Antibody changes against the plasminogen PAN domain

The target is the PAN domain of plasminogen from Notamacropus eugenii: ESLENYIKTEGASLSNSQKKQFVASSTEECEALCEKETEFVCRSFEHYNKEQKCVIMSENSKTSSVERKRDVVLFEKRI

The starting antibody Fv, numbered sequentially along each chain, is: VH: QITLKESGPTLVKPTQTLTLTCTFSGFSLSERVIQLSWIRQPPGKALEWLALILSNGNTLNNPSLKSRLTVTKDTSKNQVVLTMTNMDPVDTATYYCARYGYLNAFDYWGQGTLVTVSS VL: DIQMTQSPSSLSTSVGDRVTITCRASQGISKQLAWYQQKPGKAPKLLIYEASKLQSGVASRFSGSGSGTDFTFTISSLQPEDVATYFCQQANVLPWTFGQGTKLEIK

Computed backbone of the complex, before any changes:
Amino acid sequence: ESLENYIKTEGASLSNSQKKQFVASSTEECEALCEKETEFVCRSFEHYNKEQKCVIMSENSKTSSVERKRDVVLFEKRI
Amino acid sequence: QITLKESGPTLVKPTQTLTLTCTFSGFSLSERVIQLSWIRQPPGKALEWLALILSNGNTLNNPSLKSRLTVTKDTSKNQVVLTMTNMDPVDTATYYCARYGYLNAFDYWGQGTLVTVSS
Amino acid sequence: DIQMTQSPSSLSTSVGDRVTITCRASQGISKQLAWYQQKPGKAPKLLIYEASKLQSGVASRFSGSGSGTDFTFTISSLQPEDVATYFCQQANVLPWTFGQGTKLEIK
Repeated sequence: ESLENYIKTEGASLSNSQKKQFVASSTEECEALCEKETEFVCRSFEHYNKEQKCVIMSENSKTSSVERKRDVVLFEKRI
Repeated sequence: QITLKESGPTLVKPTQTLTLTCTFSGFSLSERVIQLSWIRQPPGKALEWLALILSNGNTLNNPSLKSRLTVTKDTSKNQVVLTMTNMDPVDTATYYCARYGYLNAFDYWGQGTLVTVSS
Repeated sequence: DIQMTQSPSSLSTSVGDRVTITCRASQGISKQLAWYQQKPGKAPKLLIYEASKLQSGVASRFSGSGSGTDFTFTISSLQPEDVATYFCQQANVLPWTFGQGTKLEIK
């Protein structure tokens, strides 16, 4: 529901992606962390299902390179 | 008002299994981003993170203790239970449960319970 | 595992003095670091999160700074009630790890 404003790419990660990391059980939790972020404009997040990890970022695929990465889902805000 | 309280035995013999219960109020583990951890502190030593449980029931254990730890929850009772097998005198510590959320920090802690492991 | 090294291990100073405690991470943790106060026989209390943000209800004399691997915790004017052990915690990568603590006393 809340993820409808994002473009989902399975098996992808941004190469210069680290801004903040969190333990998160779902992509919905990851989205909530991105939406609450106040130190930078959060434009994307990645959820690592095996690690139960969320990475929120100021970059997107237009400003950073995309890598293939197994078991990661990249979400990027639509405009 | 957010509170957490640890309960369980204070004396355990070597090789026995420790079971501790964290009873909490003022929040729900069904809330997104909220997690609960078990953390211990041996007398005079640094805190050691043991395990966490996430809102979906998934758990992550400190690799150094992974096979010894089980964390479960009962959302209807606002309880989280730690089970730690094969206790040894080196496991003597104060055991805390603590809440973790979007602050990316442990913002609320229980008072702790000292568990002594001796024969 | 990320090692957290605090300095000094103990400190004795006077009421009104400025107190500085440092924490170093063995690898970069961005600003994902928290500071806690622990009084004897009590649970830790969160003071600072995300390296520099003051937790609600915490006195403004407490502050934190730093990013990457080097972090500083400061009490601008020491009060009698500040006698405690202070420690940092990295919140970047599991397992979360804590500094060994700095015991603060008033001489």

All structures and binding outcomes here are computed predictions, not measurements.

Round 1 pairs VH L60V with VL Q32L. VH L60 only grazes target V23, E51 and Q52, while VL Q32 rests against target K20 and Q21 and hydrogen-bonds to the Q21 backbone. Would you call the pair a gain or a loss for binding?

Seemingly a large loss, by prediction, and the starting design remains the parent, the best design so far. No reliable pose emerges. Leucine cannot make glutamine's side-chain hydrogen bond, which may matter, but either change could be responsible.

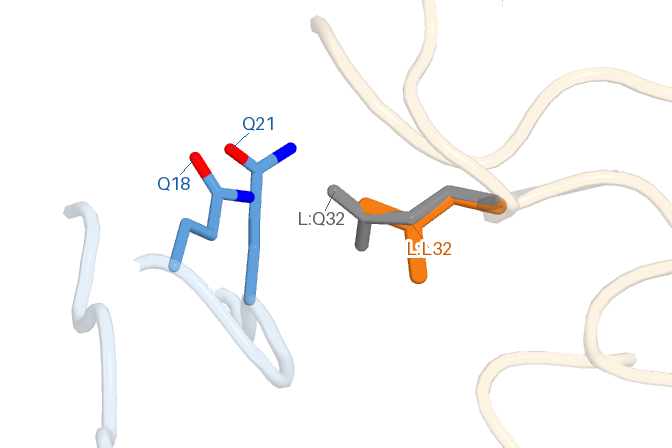
VL Q32L near target Q18 and Q21, with the old binder overlaid on the new pose, the old side chain gray, the new one orange and target residues blue. Dashes in these pictures mark polar contacts in a single prediction; the text counts only contacts that most of the models share.

Round 2 makes VL K53S. The lysine forms a salt bridge with target E39 but also lies near the positive target K20. Is this variant a poorer binder than the parent?

No, it is predicted to be equivalent, and the parent stays. Serine only brushes E39, while VH N104 loses its hydrogen bond to target Q21 and VL Q32 its packing there. Removing an attraction and a repulsion together may roughly cancel out.

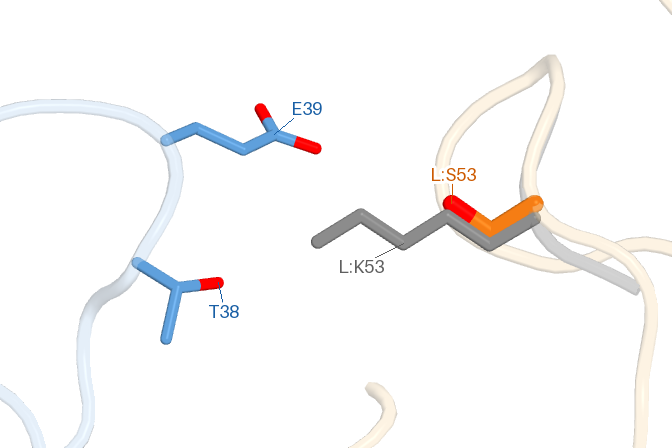
VL K53S beside target T38 and E39.

Round 3 combines VH N56Y with VL W96F. The asparagine lies against target S25, and the tryptophan against target V23. What verdict would you give the pair?

Unfavourable; predicted binding falls sharply, and neither change is kept. With no dependable pose, contacts cannot tell whether added bulk near S25 or reduced cover of V23 is to blame.

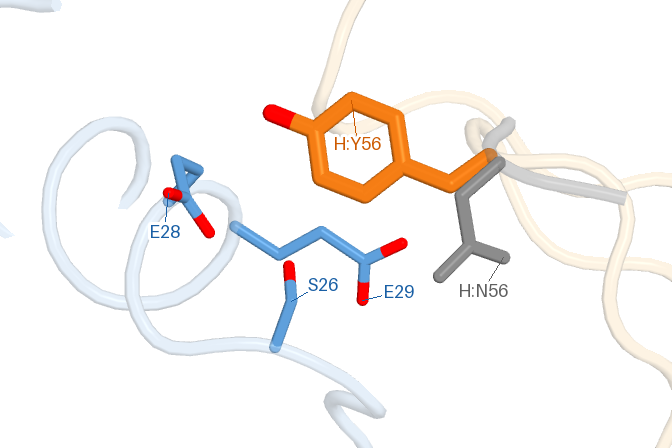
VH N56Y near target S26, E28 and E29, with the old binder overlaid on the new pose.

Round 4 tries VH L54Y/N104A. VH L54 touches target V23, S25 and Q52, while VH N104 hydrogen-bonds to the target Q21 backbone and leans on target F22. Would this variant lose its grip?

Yes, its modelled grip loosens greatly, so the parent stands. The pose is uncertain. Tyrosine may crowd the leucine's site, or alanine may leave a gap beside F22.

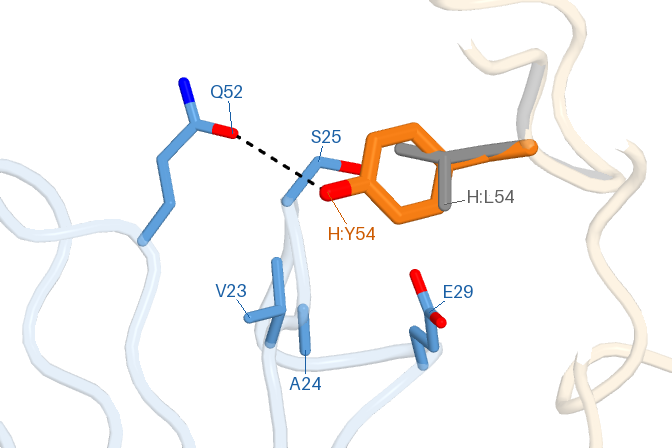
VH L54Y among target V23, A24, S25, E29 and Q52, with the old binder overlaid on the new pose.

Round 5 makes VH Q35V/N104F. Both original side chains hydrogen-bond to the target backbone, VH Q35 at V23 and VH N104 at Q21. Before this pair goes on an order sheet, does it hurt binding?

No, the prediction is essentially neutral, and the parent is retained. Valine hardly reaches V23, phenylalanine settles against target F22 and L33, and the pose shifts, bringing VL S30 to target K20 and E39. The new contacts plausibly offset the lost hydrogen bonds.

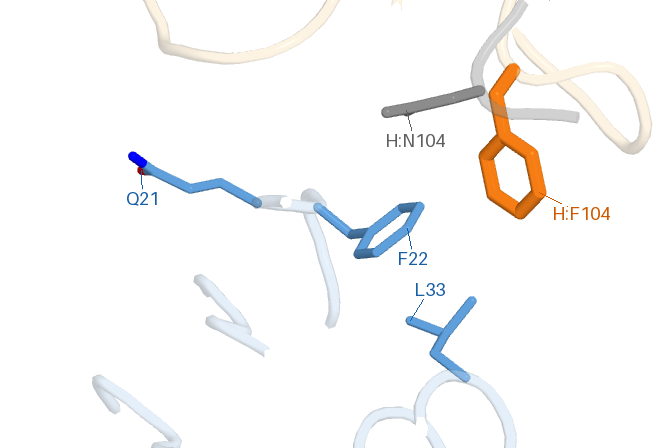
VH N104F with target Q21, F22 and L33.

Round 6 joins VH L52V to VL L94Y. Both leucines press against target V23. Is the variant likely to gain or lose affinity?

It is predicted to lose a great deal, and is set aside. No trustworthy pose is found. Shrinking one neighbour of V23 while enlarging another may spoil the fit around this small hydrophobic side chain.

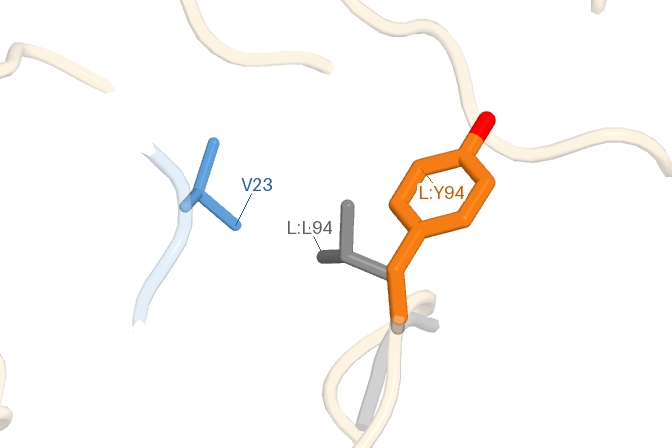
VL L94Y beside target V23.

Round 7 takes VH L52V with VL K53N. In the parent, the leucine touches target V23 and the lysine pairs with target E39. Is this a gain or a loss, in your view?

Seemingly neither; the prediction is a wash, and the parent stays. Neither new residue holds a steady target contact, so both original contacts look dispensable. This casts suspicion on VL L94Y in round 6, though it does not isolate that change.

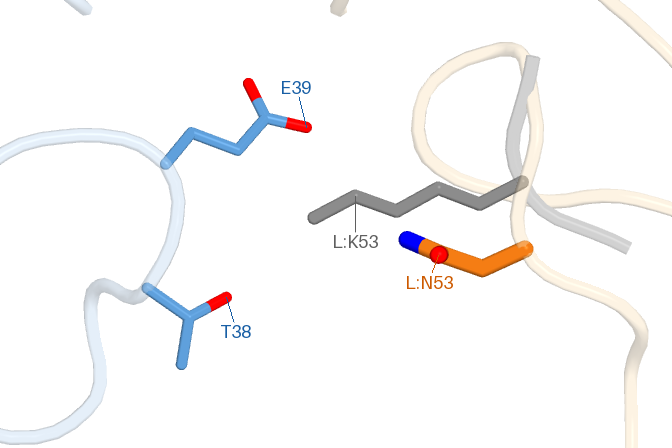
VL K53N with target T38 and E39.

Round 8 makes VH R32L in CDR-H1. The arginine lies against target helix residues E28 and E29 and hydrogen-bonds to the E28 backbone. Is the variant a poorer binder than the parent?

No, it is predicted to be a far better binder, and becomes the parent. Leucine keeps the E29 contact, and hydrogen bonds appear from the VH V33 backbone to target E29 and from VH S55 to target S25. Despite its acidic neighbours, arginine shows no salt bridge, and the shorter leucine probably lets the loops seat better.

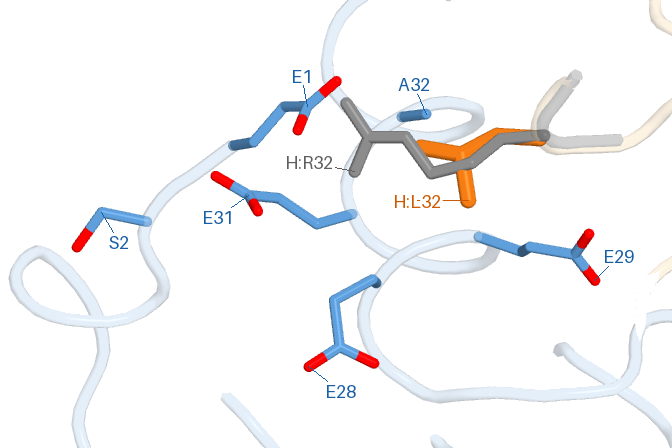
VH R32L with target E1, S2, E28, E29, E31 and A32.

Round 9 tries VH V33F. The valine touches target E29 and L33, with its backbone bonded to E29. What is your verdict on this change?

Unfavourable; computed binding goes down, and valine stays. Phenylalanine keeps those contacts and adds target A32, but VH L52 leaves target V23, VH Y102 leaves target A32, and VH S55 loses its bond to E29. The ring may win its extra contact by displacing its neighbours.

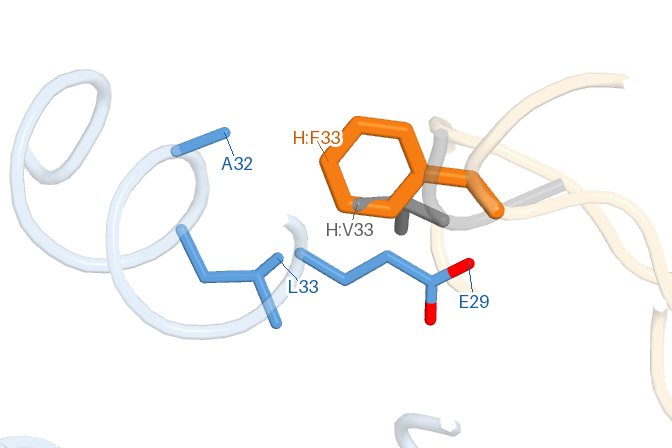
VH V33F against target E29, A32 and L33.

Round 10 pairs VH V33L with VL N92L. The valine sits against target E29 and L33, and the VL N92 backbone hydrogen-bonds to target Q21. If made, would this variant lose grip?

No, its predicted grip tightens slightly, and both changes carry forward. VH L33 extends along the target helix to A32 and K36, while VL L92 keeps the backbone bond and adds packing against Q21. Either leucine could supply the gain, perhaps tempered by contacts that VH L52 and Y102 again give up.

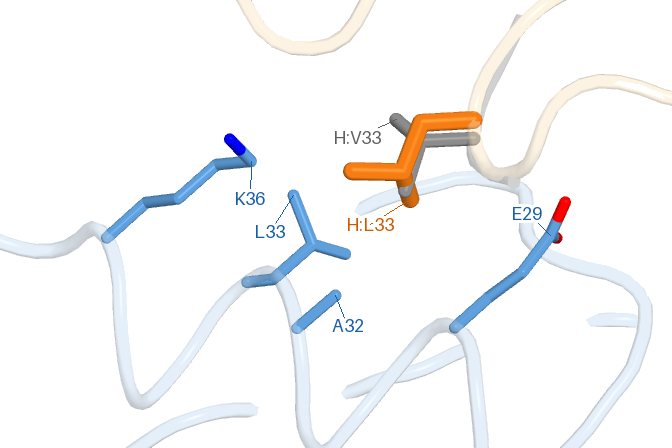
VH V33L against target E29, A32, L33 and K36.

Round 11 combines VH S55N with VL V93I. The serine hydrogen-bonds to target S25 and E29, and the valine just skims target Q21. Before ordering this pair, should you expect binding to suffer?

No, it is predicted to help, and this becomes the parent. Asparagine only grazes S25 and E29, and isoleucine has no steady contact. Elsewhere, VH L52 returns to target V23 and the VH N56 backbone bonds to S25, while VH L33 loses its bond to E29 and VL L94 leaves V23. CDR-H2 may sit better, but the contacts do not clearly explain the gain.

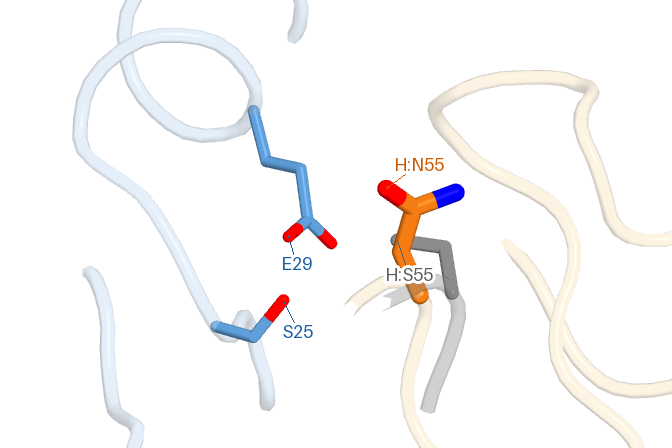
VH S55N beside target S25 and E29.

Round 12 makes VH L32G/L33F. Both leucines touch target E29, and the second also covers target A32, L33 and K36. Would you expect affinity to rise or fall?

It is predicted to fall steeply, so the leucines stay. Glycine scarcely meets E29, and phenylalanine trades A32 and K36 for target F22, V23 and A24. A looser loop and an oversized ring may both contribute.

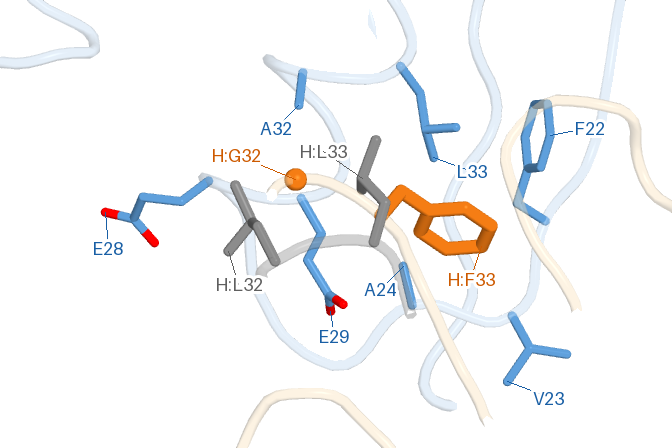
VH L32G/L33F with target F22, V23, A24, E28, E29, A32 and L33.

Round 13 tries VH L33G/N55S. The leucine spans the target helix from E29 to K36, while the asparagine lightly touches target S25 and E29. Would you judge this a gain or a loss?

Seemingly a large loss in modelled binding, and the parent stands. Glycine offers only a backbone bond to E29, and serine bonds to S25. Those bonds apparently cannot replace the helix packing, though undoing VH S55N may also cost something.

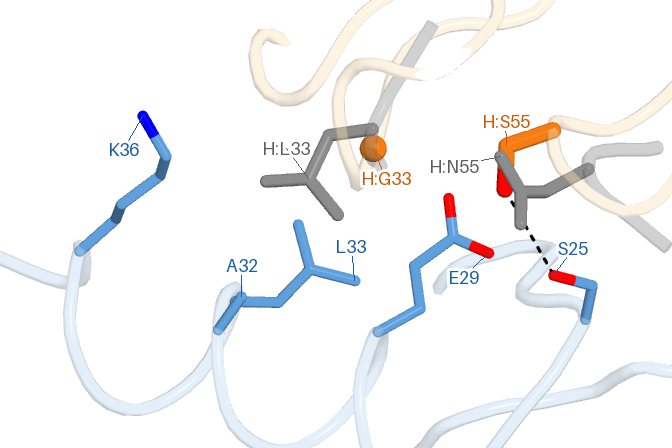
VH L33G/N55S with target S25, E29, A32, L33 and K36.

Round 14 couples VH L33G with VL W96Y. The leucine lies along the target helix, and the tryptophan covers target V23. Is this a poorer binder than the parent?

Yes, it is predicted to be far poorer, and is dropped. Glycine again makes just a backbone bond to target E29, and tyrosine hardly reaches V23. Thinner packing at both sites is the likely cause.

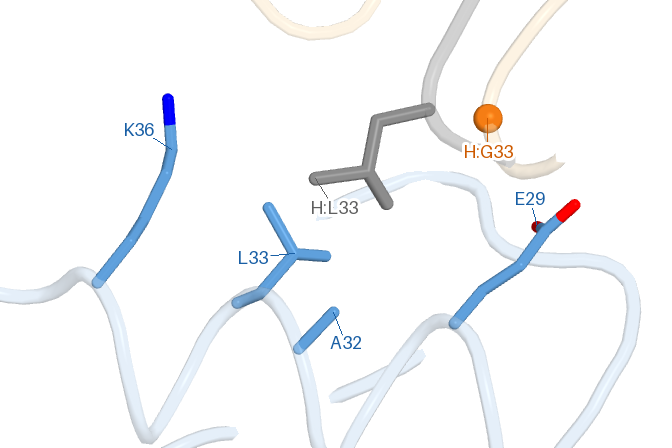
VH L33G facing target E29, A32, L33 and K36.

Round 15 makes VL L92H/W96E. The leucine touches target Q21 and bonds to it through its own backbone, while the tryptophan rests on target V23. What verdict does this pair earn?

Unfavourable; predicted binding drops heavily, and the parent stays. Histidine preserves the Q21 contacts, but glutamate makes no steady contact, and VH L33 slips off target A32 and K36. A charge beside hydrophobic V23 seems the likelier culprit, although the changes are not separated.

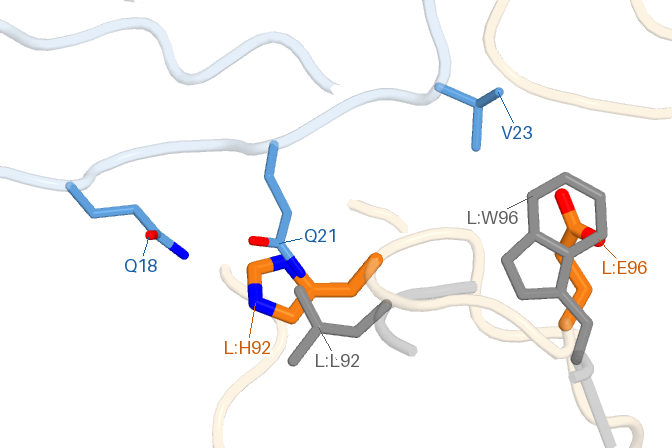
VL L92H/W96E with target Q18, Q21 and V23.

The best design comes from round 11, carries VH R32L/V33L/S55N and VL N92L/V93I, and is predicted to bind far better than the start: VH: QITLKESGPTLVKPTQTLTLTCTFSGFSLSELLIQLSWIRQPPGKALEWLALILNNGNTLNNPSLKSRLTVTKDTSKNQVVLTMTNMDPVDTATYYCARYGYLNAFDYWGQGTLVTVSS VL: DIQMTQSPSSLSTSVGDRVTITCRASQGISKQLAWYQQKPGKAPKLLIYEASKLQSGVASRFSGSGSGTDFTFTISSLQPEDVATYFCQQALILPWTFGQGTKLEIK

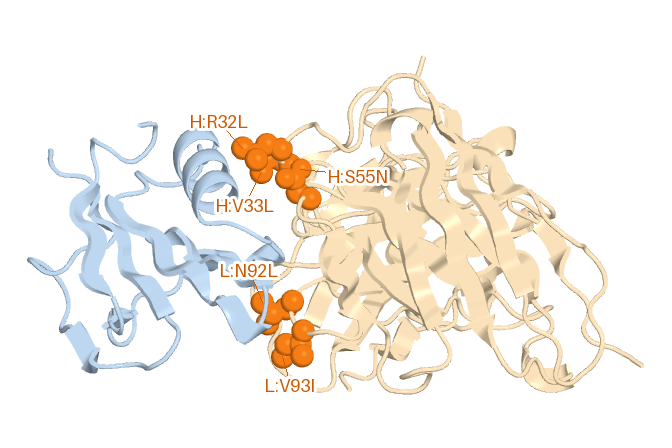
The whole final complex, with the target pale blue, the binder pale orange and side chains that differ from the start as orange spheres.

The predictions favour medium-sized aliphatic side chains against the target helix from E29 to K36. Leucine at VH 32 has the clearest support, since it is tested alone. Leucine at VH 33 and VL 92, asparagine at VH 55 and isoleucine at VL 93 arrive only in pairs, so their individual worth is uncertain.

Along the target strand, the favoured design surrounds V23 with hydrophobic VH L52, VH L54 and VL W96, while the amides of VH Q35, VH N104 and VL Q32 bond to the target backbone. There is some latitude: VH L52V with VL K53N is tolerated, as is VH Q35V/N104F, and the salt bridge to target E39 appears optional.

The predictions argue against arginine at VH 32 and phenylalanine at VH 33. On the weaker evidence of paired changes, they also discourage glycine at either position, tyrosine at VH 54 or VL 94, and giving up the tryptophan at VL 96.